# Nanobody variants against an ABM domain-containing protein

The target is an ABM domain-containing protein from Alteromonadales.

Target sequence, possibly a single domain: MIEFSVLLYAKEGRSEALAEALLPLVKESQKEDGAIMYDLHASETELFIITEKWLNQEALDKHEATPHFLSFQAAAEKLVDKVVRLPKVVL

Starting nanobody, numbered sequentially along the chain: EVQLVESGGGVVQPGGSLRLSCAASGFTSSNFDMLWYRQAAGIERELIASINVSGLAGYVDSVKGRFTISRDNSENTMYLQMNSLRAEDTGLYYCARRRELEDPYVQIFGDAGYYWGQGTLVTVSS

Modelled complex:
């Protein structure tokens, strides 16, 4: 099981456009084999969070090669200031 | 020093083919995800293809089925085979590798987030 959260910080003034770009990414990612969890959280600010759980590294690698992932990465060049990927801490 | 040098661009008729090369130095390219971008005049660079450390390739819909990314680890070189070329494929083609930041959990987007080559020009015209 691979679990992490992705924090996406929209460029100033681009939060609505980022939210729109995230919808097809999330919808298609939730349909993937090995996607245990792929949930989008929005804030009142430029911050968006995706919580992710993947069956294994192979499932995550396939996710990052999908057209919906690469299409989002291309859109992110104009919409996203930075991304922070935080692994889940198991205590 | 990380360096990327693209080559293989040129003028080709619609329906034709080209193979682009991305020669890497200063790092072992098979240890990194490598990417191809293109830039038409007046437009920002767009990601078109990637290949990960496991050799799994991904493509945006506009090139899927026509372009093939690969690498030759013995030459530290990545390739982009472009078939069935169209006028809209005209542009500068860049290879790229993501920069390692001091904080490995952070990714910066835009030109500062990557190492870039100088680009190779592809012109598709009749």
């Amino acid at each position: 099981m691979i679990e992490f959260s992705v924090l996406l910080y929209a460029k100033e003034g681009r939060s609505e456009a980022l939210a729109e770009a995230l919808l097809p990414l999330v919808k298609e990612s939730q349909k993937e084999d090995g996607a245990i969890m792929y949930d989008l959280h929005a804030s009142e600010t430029e911050l968006f969070i995706i919580t992710e759980k993947w069956l294994n590294q192979e499932a995550l690698d396939k996710h990052e090669a999908t057209p919906h992932f690469l299409s989002f990465q291309a859109a992110a060049e104009k919409l996203v200031d930075k991304v922070v990927r935080l692994p889940k801490v198991v205590l | 020093e990380v360096q990327l040098v693209e080559s293989g661009g040129g003028v080709v008729q619609p329906g034709g083919s080209l193979r682009l090369s991305c020669a890497a130095s200063g790092f072992t390219s098979s240890n990194f995800d490598m990417l191809w971008y293109r830039q038409a005049a007046g437009i920002e660079r767009e990601l078109i293809a990637s290949i990960n450390v496991s050799g799994l390739a991904g493509y945006v819909d506009s090139v899927k089925g026509r372009f093939t990314i690969s690498r030759d680890n013995s030459e530290n070189t990545m390739y982009l085979q472009m078939n069935s070329l169209r006028a809209e494929d005209t542009g500068l083609y860049y290879c790229a590798r993501r920069r390692e930041l001091e904080d490995p959990y952070v990714q910066i987007f835009g030109d500062a987030g990557y190492y870039w080559g100088q680009g190779t020009l592809v012109t598709v015209s009749s």

All structures and outcomes here are computed rather than measured, and real binding may differ.

## 1. S50Q+Y105I

Binder S50, in CDR2, grazes target L70, while Y105, in CDR3, makes a backbone hydrogen bond with target R85 and rests on P87. Introducing S50Q+Y105I is predicted to lower binding, so the starting design remains the parent. The mutant has no reliable pose, and neither replacement can be singled out.

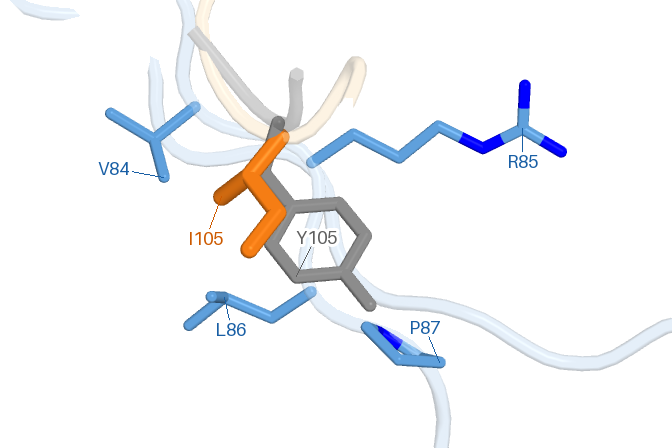
Y105I near target V84, R85, L86 and P87, with the old side chain gray, the new one orange and the target residues blue. Each close-up shows one of several predicted models, with close polar atoms joined by dashes; some don't hold up in repeat predictions, and the text doesn't count them.

## 2. F109M

Binder F109, in CDR3, lies against target Q73, A76, E77, V80 and V83, between a helix and a strand. For F109M, the computed binding result is a gain, and this mutant becomes the parent. M109 leaves Q73 to binder L47, reaches target D81 and K82, and adds a backbone hydrogen bond with D81. A flexible side chain probably lets the loop settle closer to the strand.

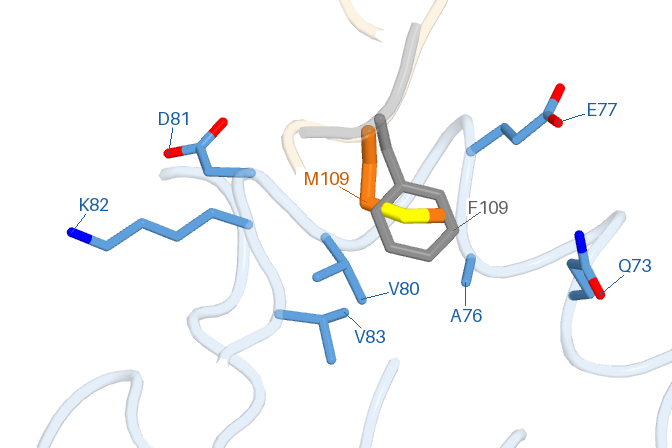
F109M among target Q73, A76, E77 and V80 to V83.

## 3. I108R+G110E

In CDR3, I108 lightly contacts target D81 and K82, and G110 just reaches target E77. The mutant's predicted affinity decreases sharply. No dependable pose emerges. Glutamate beside E77 could be repelled, but the arginine may also contribute.

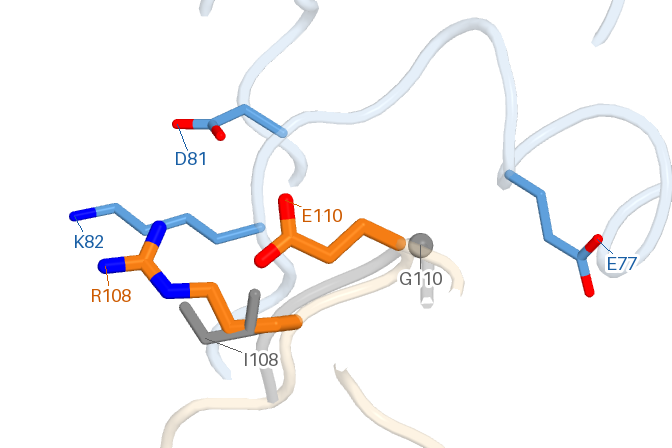
I108R+G110E beside target E77, D81 and K82.

## 4. Y105F+I108D

Binder Y105 pairs with the backbone of target R85 and leans on L86 and P87; binder I108 skims target D81 and K82. Introducing Y105F+I108D is expected to lower binding. F105 keeps the backbone bond and contacts R85 and P87, D108 grazes only D81, and binder M109 loses target E77. Repulsion between D108 and D81 is plausible, though not isolated.

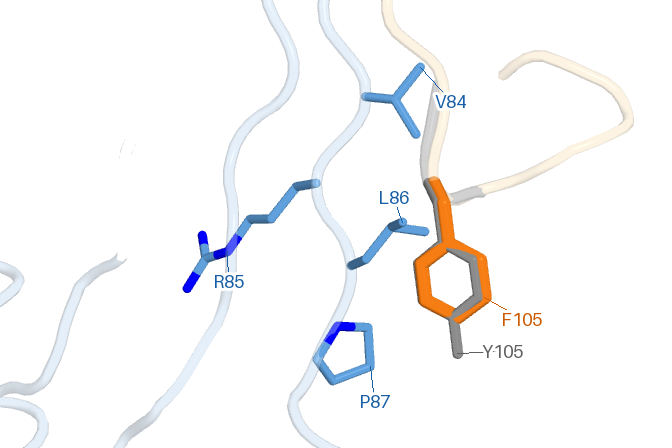
Y105F beside target V84 to P87.

## 5. V106F

Binder V106, in CDR3, sits against V84 on the target strand. Modelled binding for V106F shows a large loss relative to the parent. The complex cannot be placed with confidence; the ring may be too bulky where the two backbones pair.

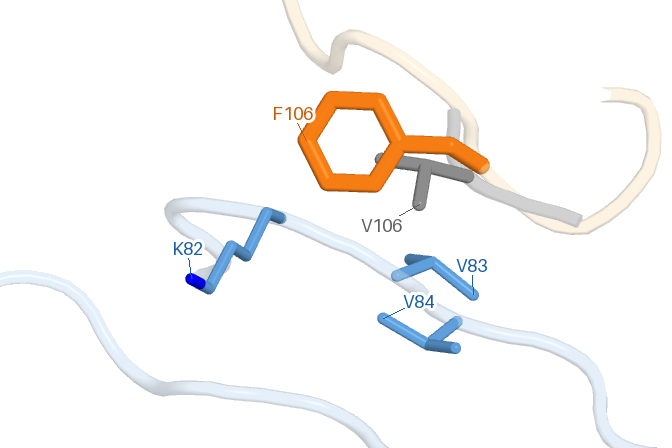
V106F beside target K82, V83 and V84.

## 6. S50T

Binder S50 makes marginal contact with target E64 and L70. The S50T mutant's predicted affinity is about maintained, and the parent is kept. T50 brushes only L70, suggesting that an extra methyl group fits but adds little.

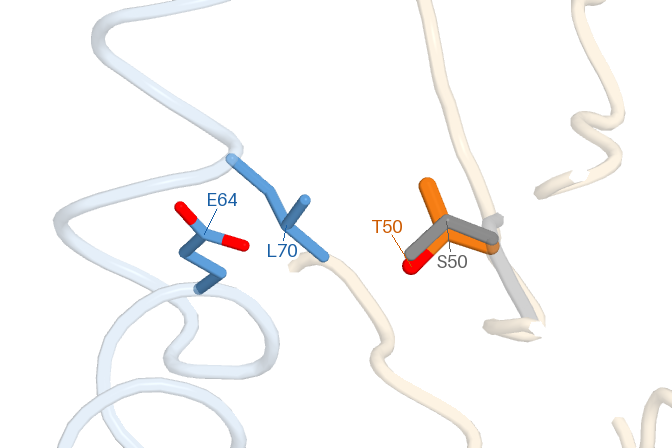
S50T near target E64 and L70.

## 7. L56G+M109F

L56, in CDR2, covers target D61, K62 and A65, while binder M109 lies between helix and strand, bonded to the backbone of target D81. Introducing L56G+M109F is predicted to lower binding greatly. No convincing pose results. The mutant removes a helix-facing side chain and reverses a favorable replacement, and both may cost it.

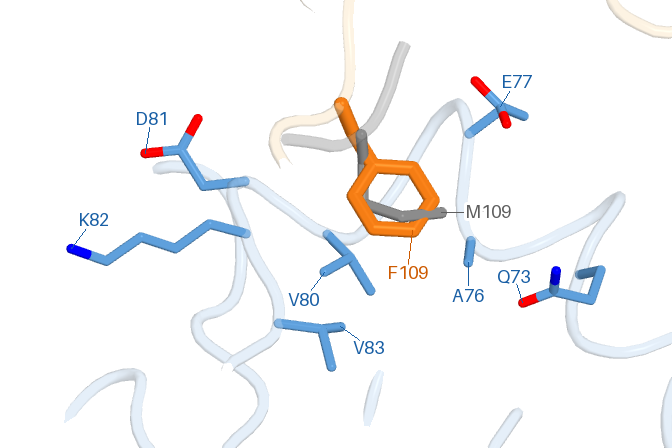
M109F among target Q73, A76, E77 and V80 to V83.

## 8. V106K+Y114K

Binder V106 rests on target V84, and Y114, later in CDR3, grazes target Q73 and E77. For V106K+Y114K, computed binding falls far below the parent's. The pose is uncertain. Lysine probably makes a poor partner for nonpolar V84, but losing the tyrosine could matter too.

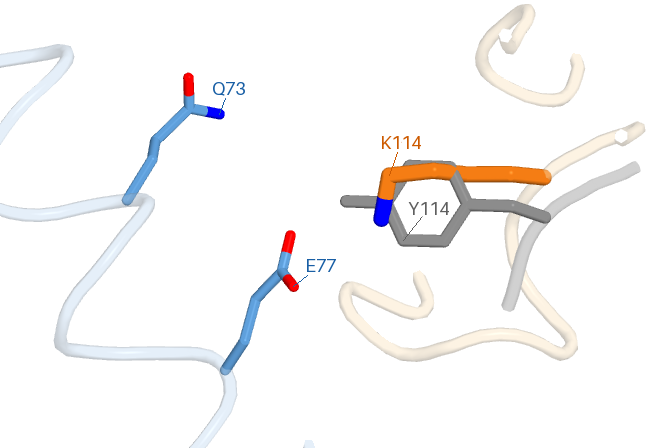
Y114K near target Q73 and E77.

## 9. Y105N+Q107W

Binder Y105 and Q107 form backbone hydrogen bonds with target R85 and V83, respectively, and Y105 also contacts target L86 and P87. The mutant's predicted affinity increases, making it the parent. Both backbone bonds persist. N105 gives up L86 and P87, while W107 lies against V83 and R85. The broad indole may add useful buried surface, although neither replacement is tested alone.

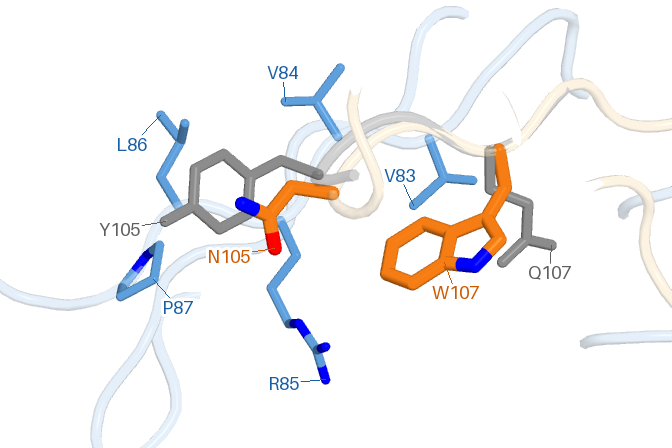
Y105N+Q107W along target V83 to P87.

## 10. M109F

In this parent, M109 contacts target A76, E77, V80, D81 and V83. Introducing M109F is expected to lower binding substantially. F109 loses D81 and its backbone bond. Binder N52 and S54 gain hydrogen bonds to target D61, but framework E44 leaves target K78, and framework L47 leaves target L70 and A74. The rigid ring appears to shift how the whole nanobody sits.

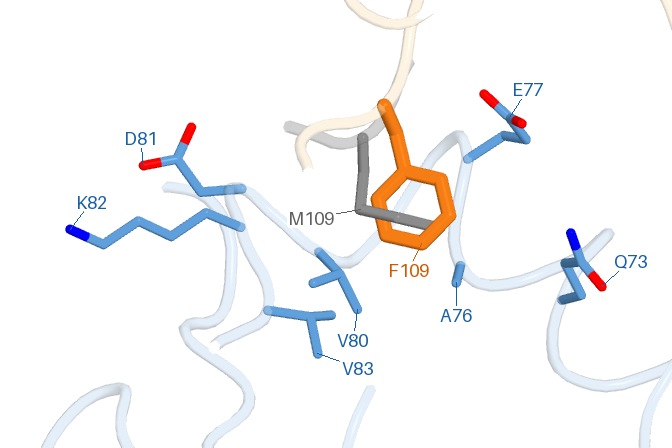
M109F beside target Q73, A76, E77 and V80 to V83.

## 11. A57G

Binder A57, in CDR2, has only a glancing contact with target A65. The modelled binding result for A57G is a loss relative to the parent. G57 keeps that same light touch, so the contacts do not explain the difference.

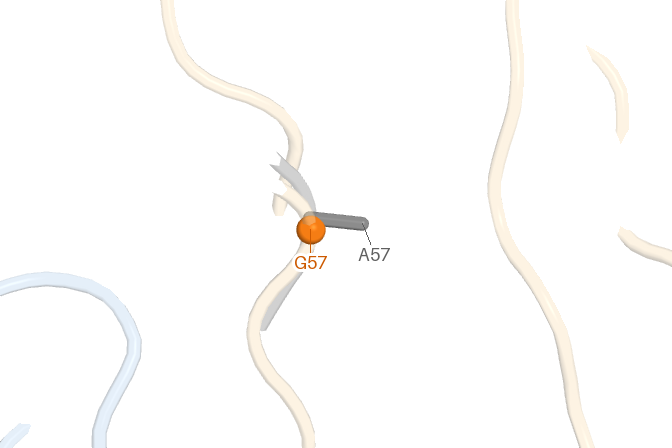
A57G, with no target residue near enough to be drawn.

## 12. G110Y

The backbone of binder G110 hydrogen-bonds to target E77. The G110Y mutant's predicted affinity decreases steeply. No trustworthy pose is found. This close approach may leave no room for a large side chain, or may need a backbone shape that favors glycine.

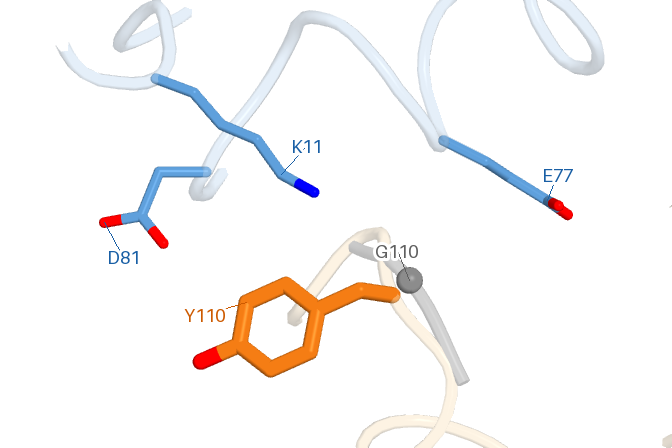
G110Y near target K11, E77 and D81.

## 13. N105F+G110R

Binder N105 and G110 use their backbones to bond with target R85 and E77, respectively. Introducing N105F+G110R is predicted to lower binding severely. The pose is unresolved. Every replacement of G110 so far accompanies a large loss, which suggests a problem of size or shape more than charge, though F105 may share the cost.

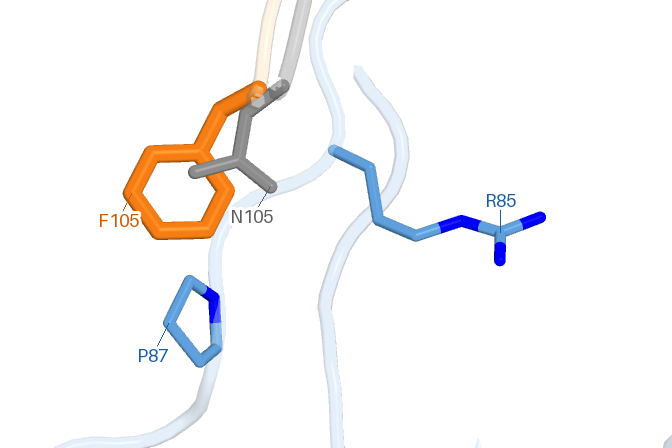
N105F beside target R85 and P87.

## 14. Y114F

Binder Y114 lies against target E77 and hydrogen-bonds to it. With Y114F, computed binding comes out below the parent's. F114 scarcely reaches E77, and although binder Y37 gains contact there, G110 loses its bond to E77 and L47 loses target A74. The hydroxyl probably helps hold the glutamate in a shared hydrogen-bond network.

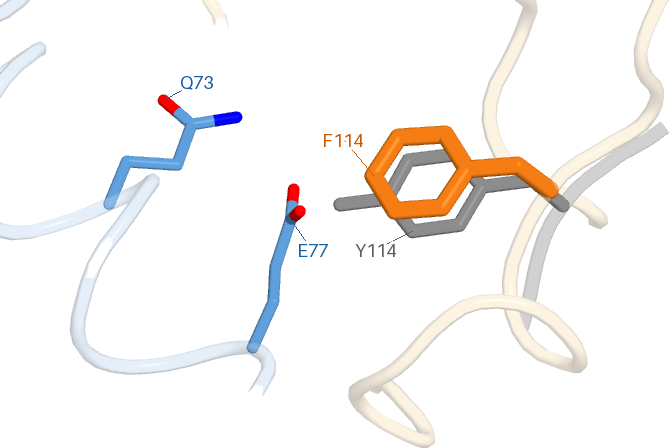
Y114F beside target Q73 and E77.

## 15. S29F+A57G

Binder S29, in CDR1, has no persistent target contact, and A57 grazes target A65. The mutant's predicted affinity increases, and both replacements pass into the parent. F29 also makes no lasting contact, and G57 still brushes A65. Because A57G alone is unfavorable on the same parent, the gain seems to need S29F, alone or in combination. The contacts do not show why.

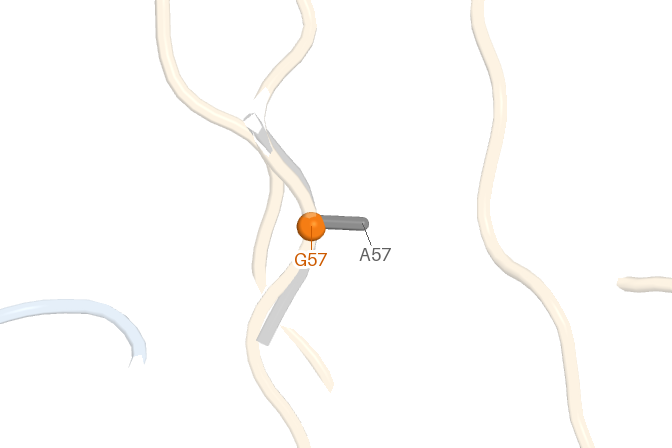
A57G, with no target residue within drawing range.

## 16. M109R

Binder M109 nestles among target A76, E77, V80, D81 and V83. Introducing M109R is expected to lower binding. R109 keeps the D81 backbone bond and adds a salt bridge to E77 and hydrogen bonds to target Q73, but no longer rests on A76. Binder L47 loses Q73, while N105 gains contact with target R85. The new polar bonds may not repay the cost of placing a charge in a partly nonpolar site.

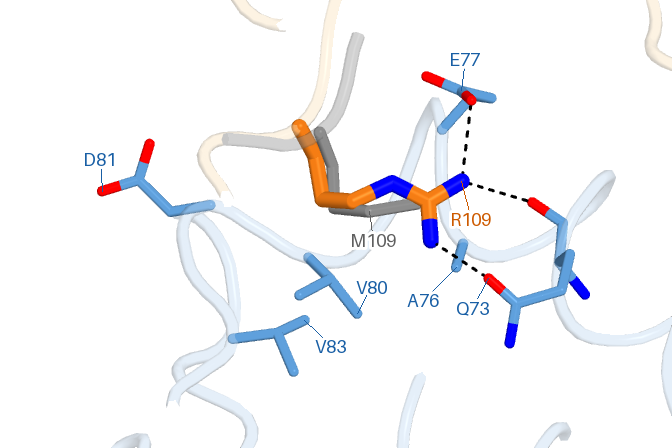
M109R among target Q73, A76, E77, V80, D81 and V83.

## 17. R98D+M109L

Binder R98, in CDR3, makes no consistent target contact, whereas M109 fills the site around target A76, V80 and V83. Modelled binding for R98D+M109L shows a heavy loss relative to the parent. No reliable pose remains. Branched leucine may fit poorly, or the charge reversal may disturb the loop.

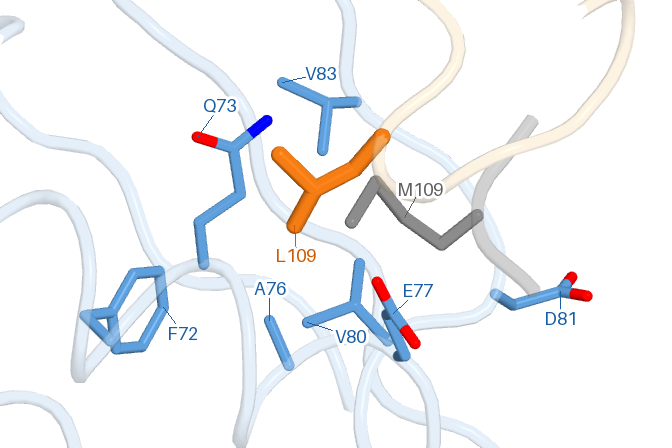
M109L among target F72, Q73, A76, E77, V80, D81 and V83.

## 18. I108W+M109I

Binder I108 leans on target K82, next to M109 in its site between helix and strand. The mutant's predicted affinity decreases greatly. W108 takes over target A76, E77, V80 and V83 and bonds to the V83 backbone, leaving I109 to graze D81 and K82. Binder N105 gains target L86, but V106 loses target V84, G110 loses its E77 bond, and binder D111 approaches the like-charged E77. The loop seems to slip by one residue, perhaps because tryptophan competes for the site.

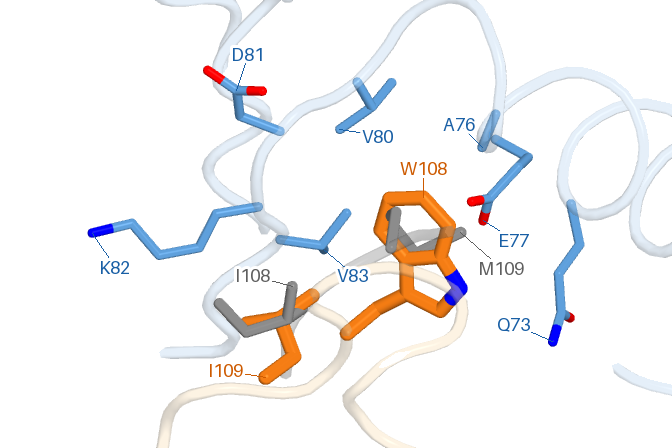
I108W+M109I among target Q73, A76, E77 and V80 to V83.

## 19. S50A+G57E

In CDR2, S50 skims target E64 and L70, and G57 skims target A65. Introducing S50A+G57E is predicted to lower binding, so the parent stands. A50 brushes only L70, E57 still brushes A65, and binder Y114 gains a hydrogen bond to target Q73. These small shifts give no clear explanation.

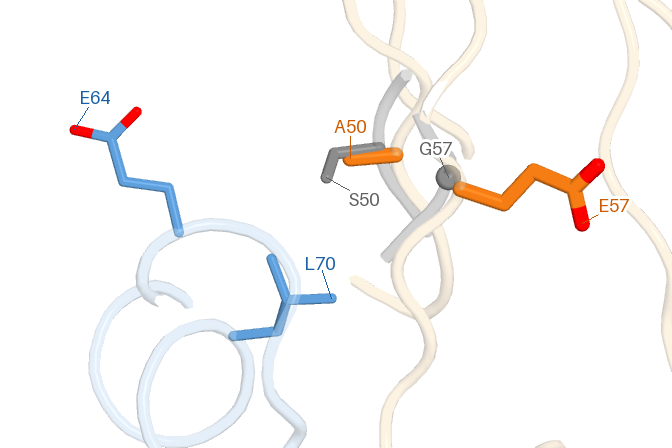
S50A+G57E near target E64 and L70.

## What this target wants from a binder

The best design carries S29F+A57G+Y105N+Q107W+F109M and is predicted to bind far better than the start, with a confidently modelled interface.

Its sequence is: EVQLVESGGGVVQPGGSLRLSCAASGFTFSNFDMLWYRQAAGIERELIASINVSGLGGYVDSVKGRFTISRDNSENTMYLQMNSLRAEDTGLYYCARRRELEDPNVWIMGDAGYYWGQGTLVTVSS

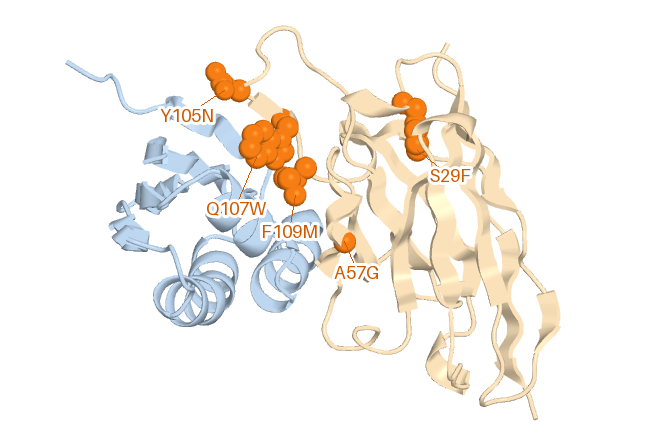
The final complex, with the target pale blue, the binder pale orange and side chains that differ from the start as orange spheres.

The predictions favor a CDR3 that pairs with the target strand, through backbone bonds from binder positions 105, 107 and 109 to target R85, V83 and D81. Methionine is the preferred side chain at 109, ahead of phenylalanine and arginine. Compact valine suits 106, and asparagine at 105 with tryptophan at 107 is favored as a pair.

On the helical side, the models favor surrounding target E77 with hydrogen bonds from binder Y37, Y114 and the backbone of G110. The best design also keeps nonpolar L47 and V60 against target L70, and L56 against target D61, K62 and A65. Framework E44 meets target K78, and the binder's own D61 and K64 meet target P67. Binder position 50 accepts serine or threonine, while G57 is favored only alongside F29.

The predictions argue against a bulky ring at binder 106, replacing G110, or removing the Y114 hydroxyl. Charged residues or tryptophan at 108 also look unfavorable, though that evidence comes only from double mutants.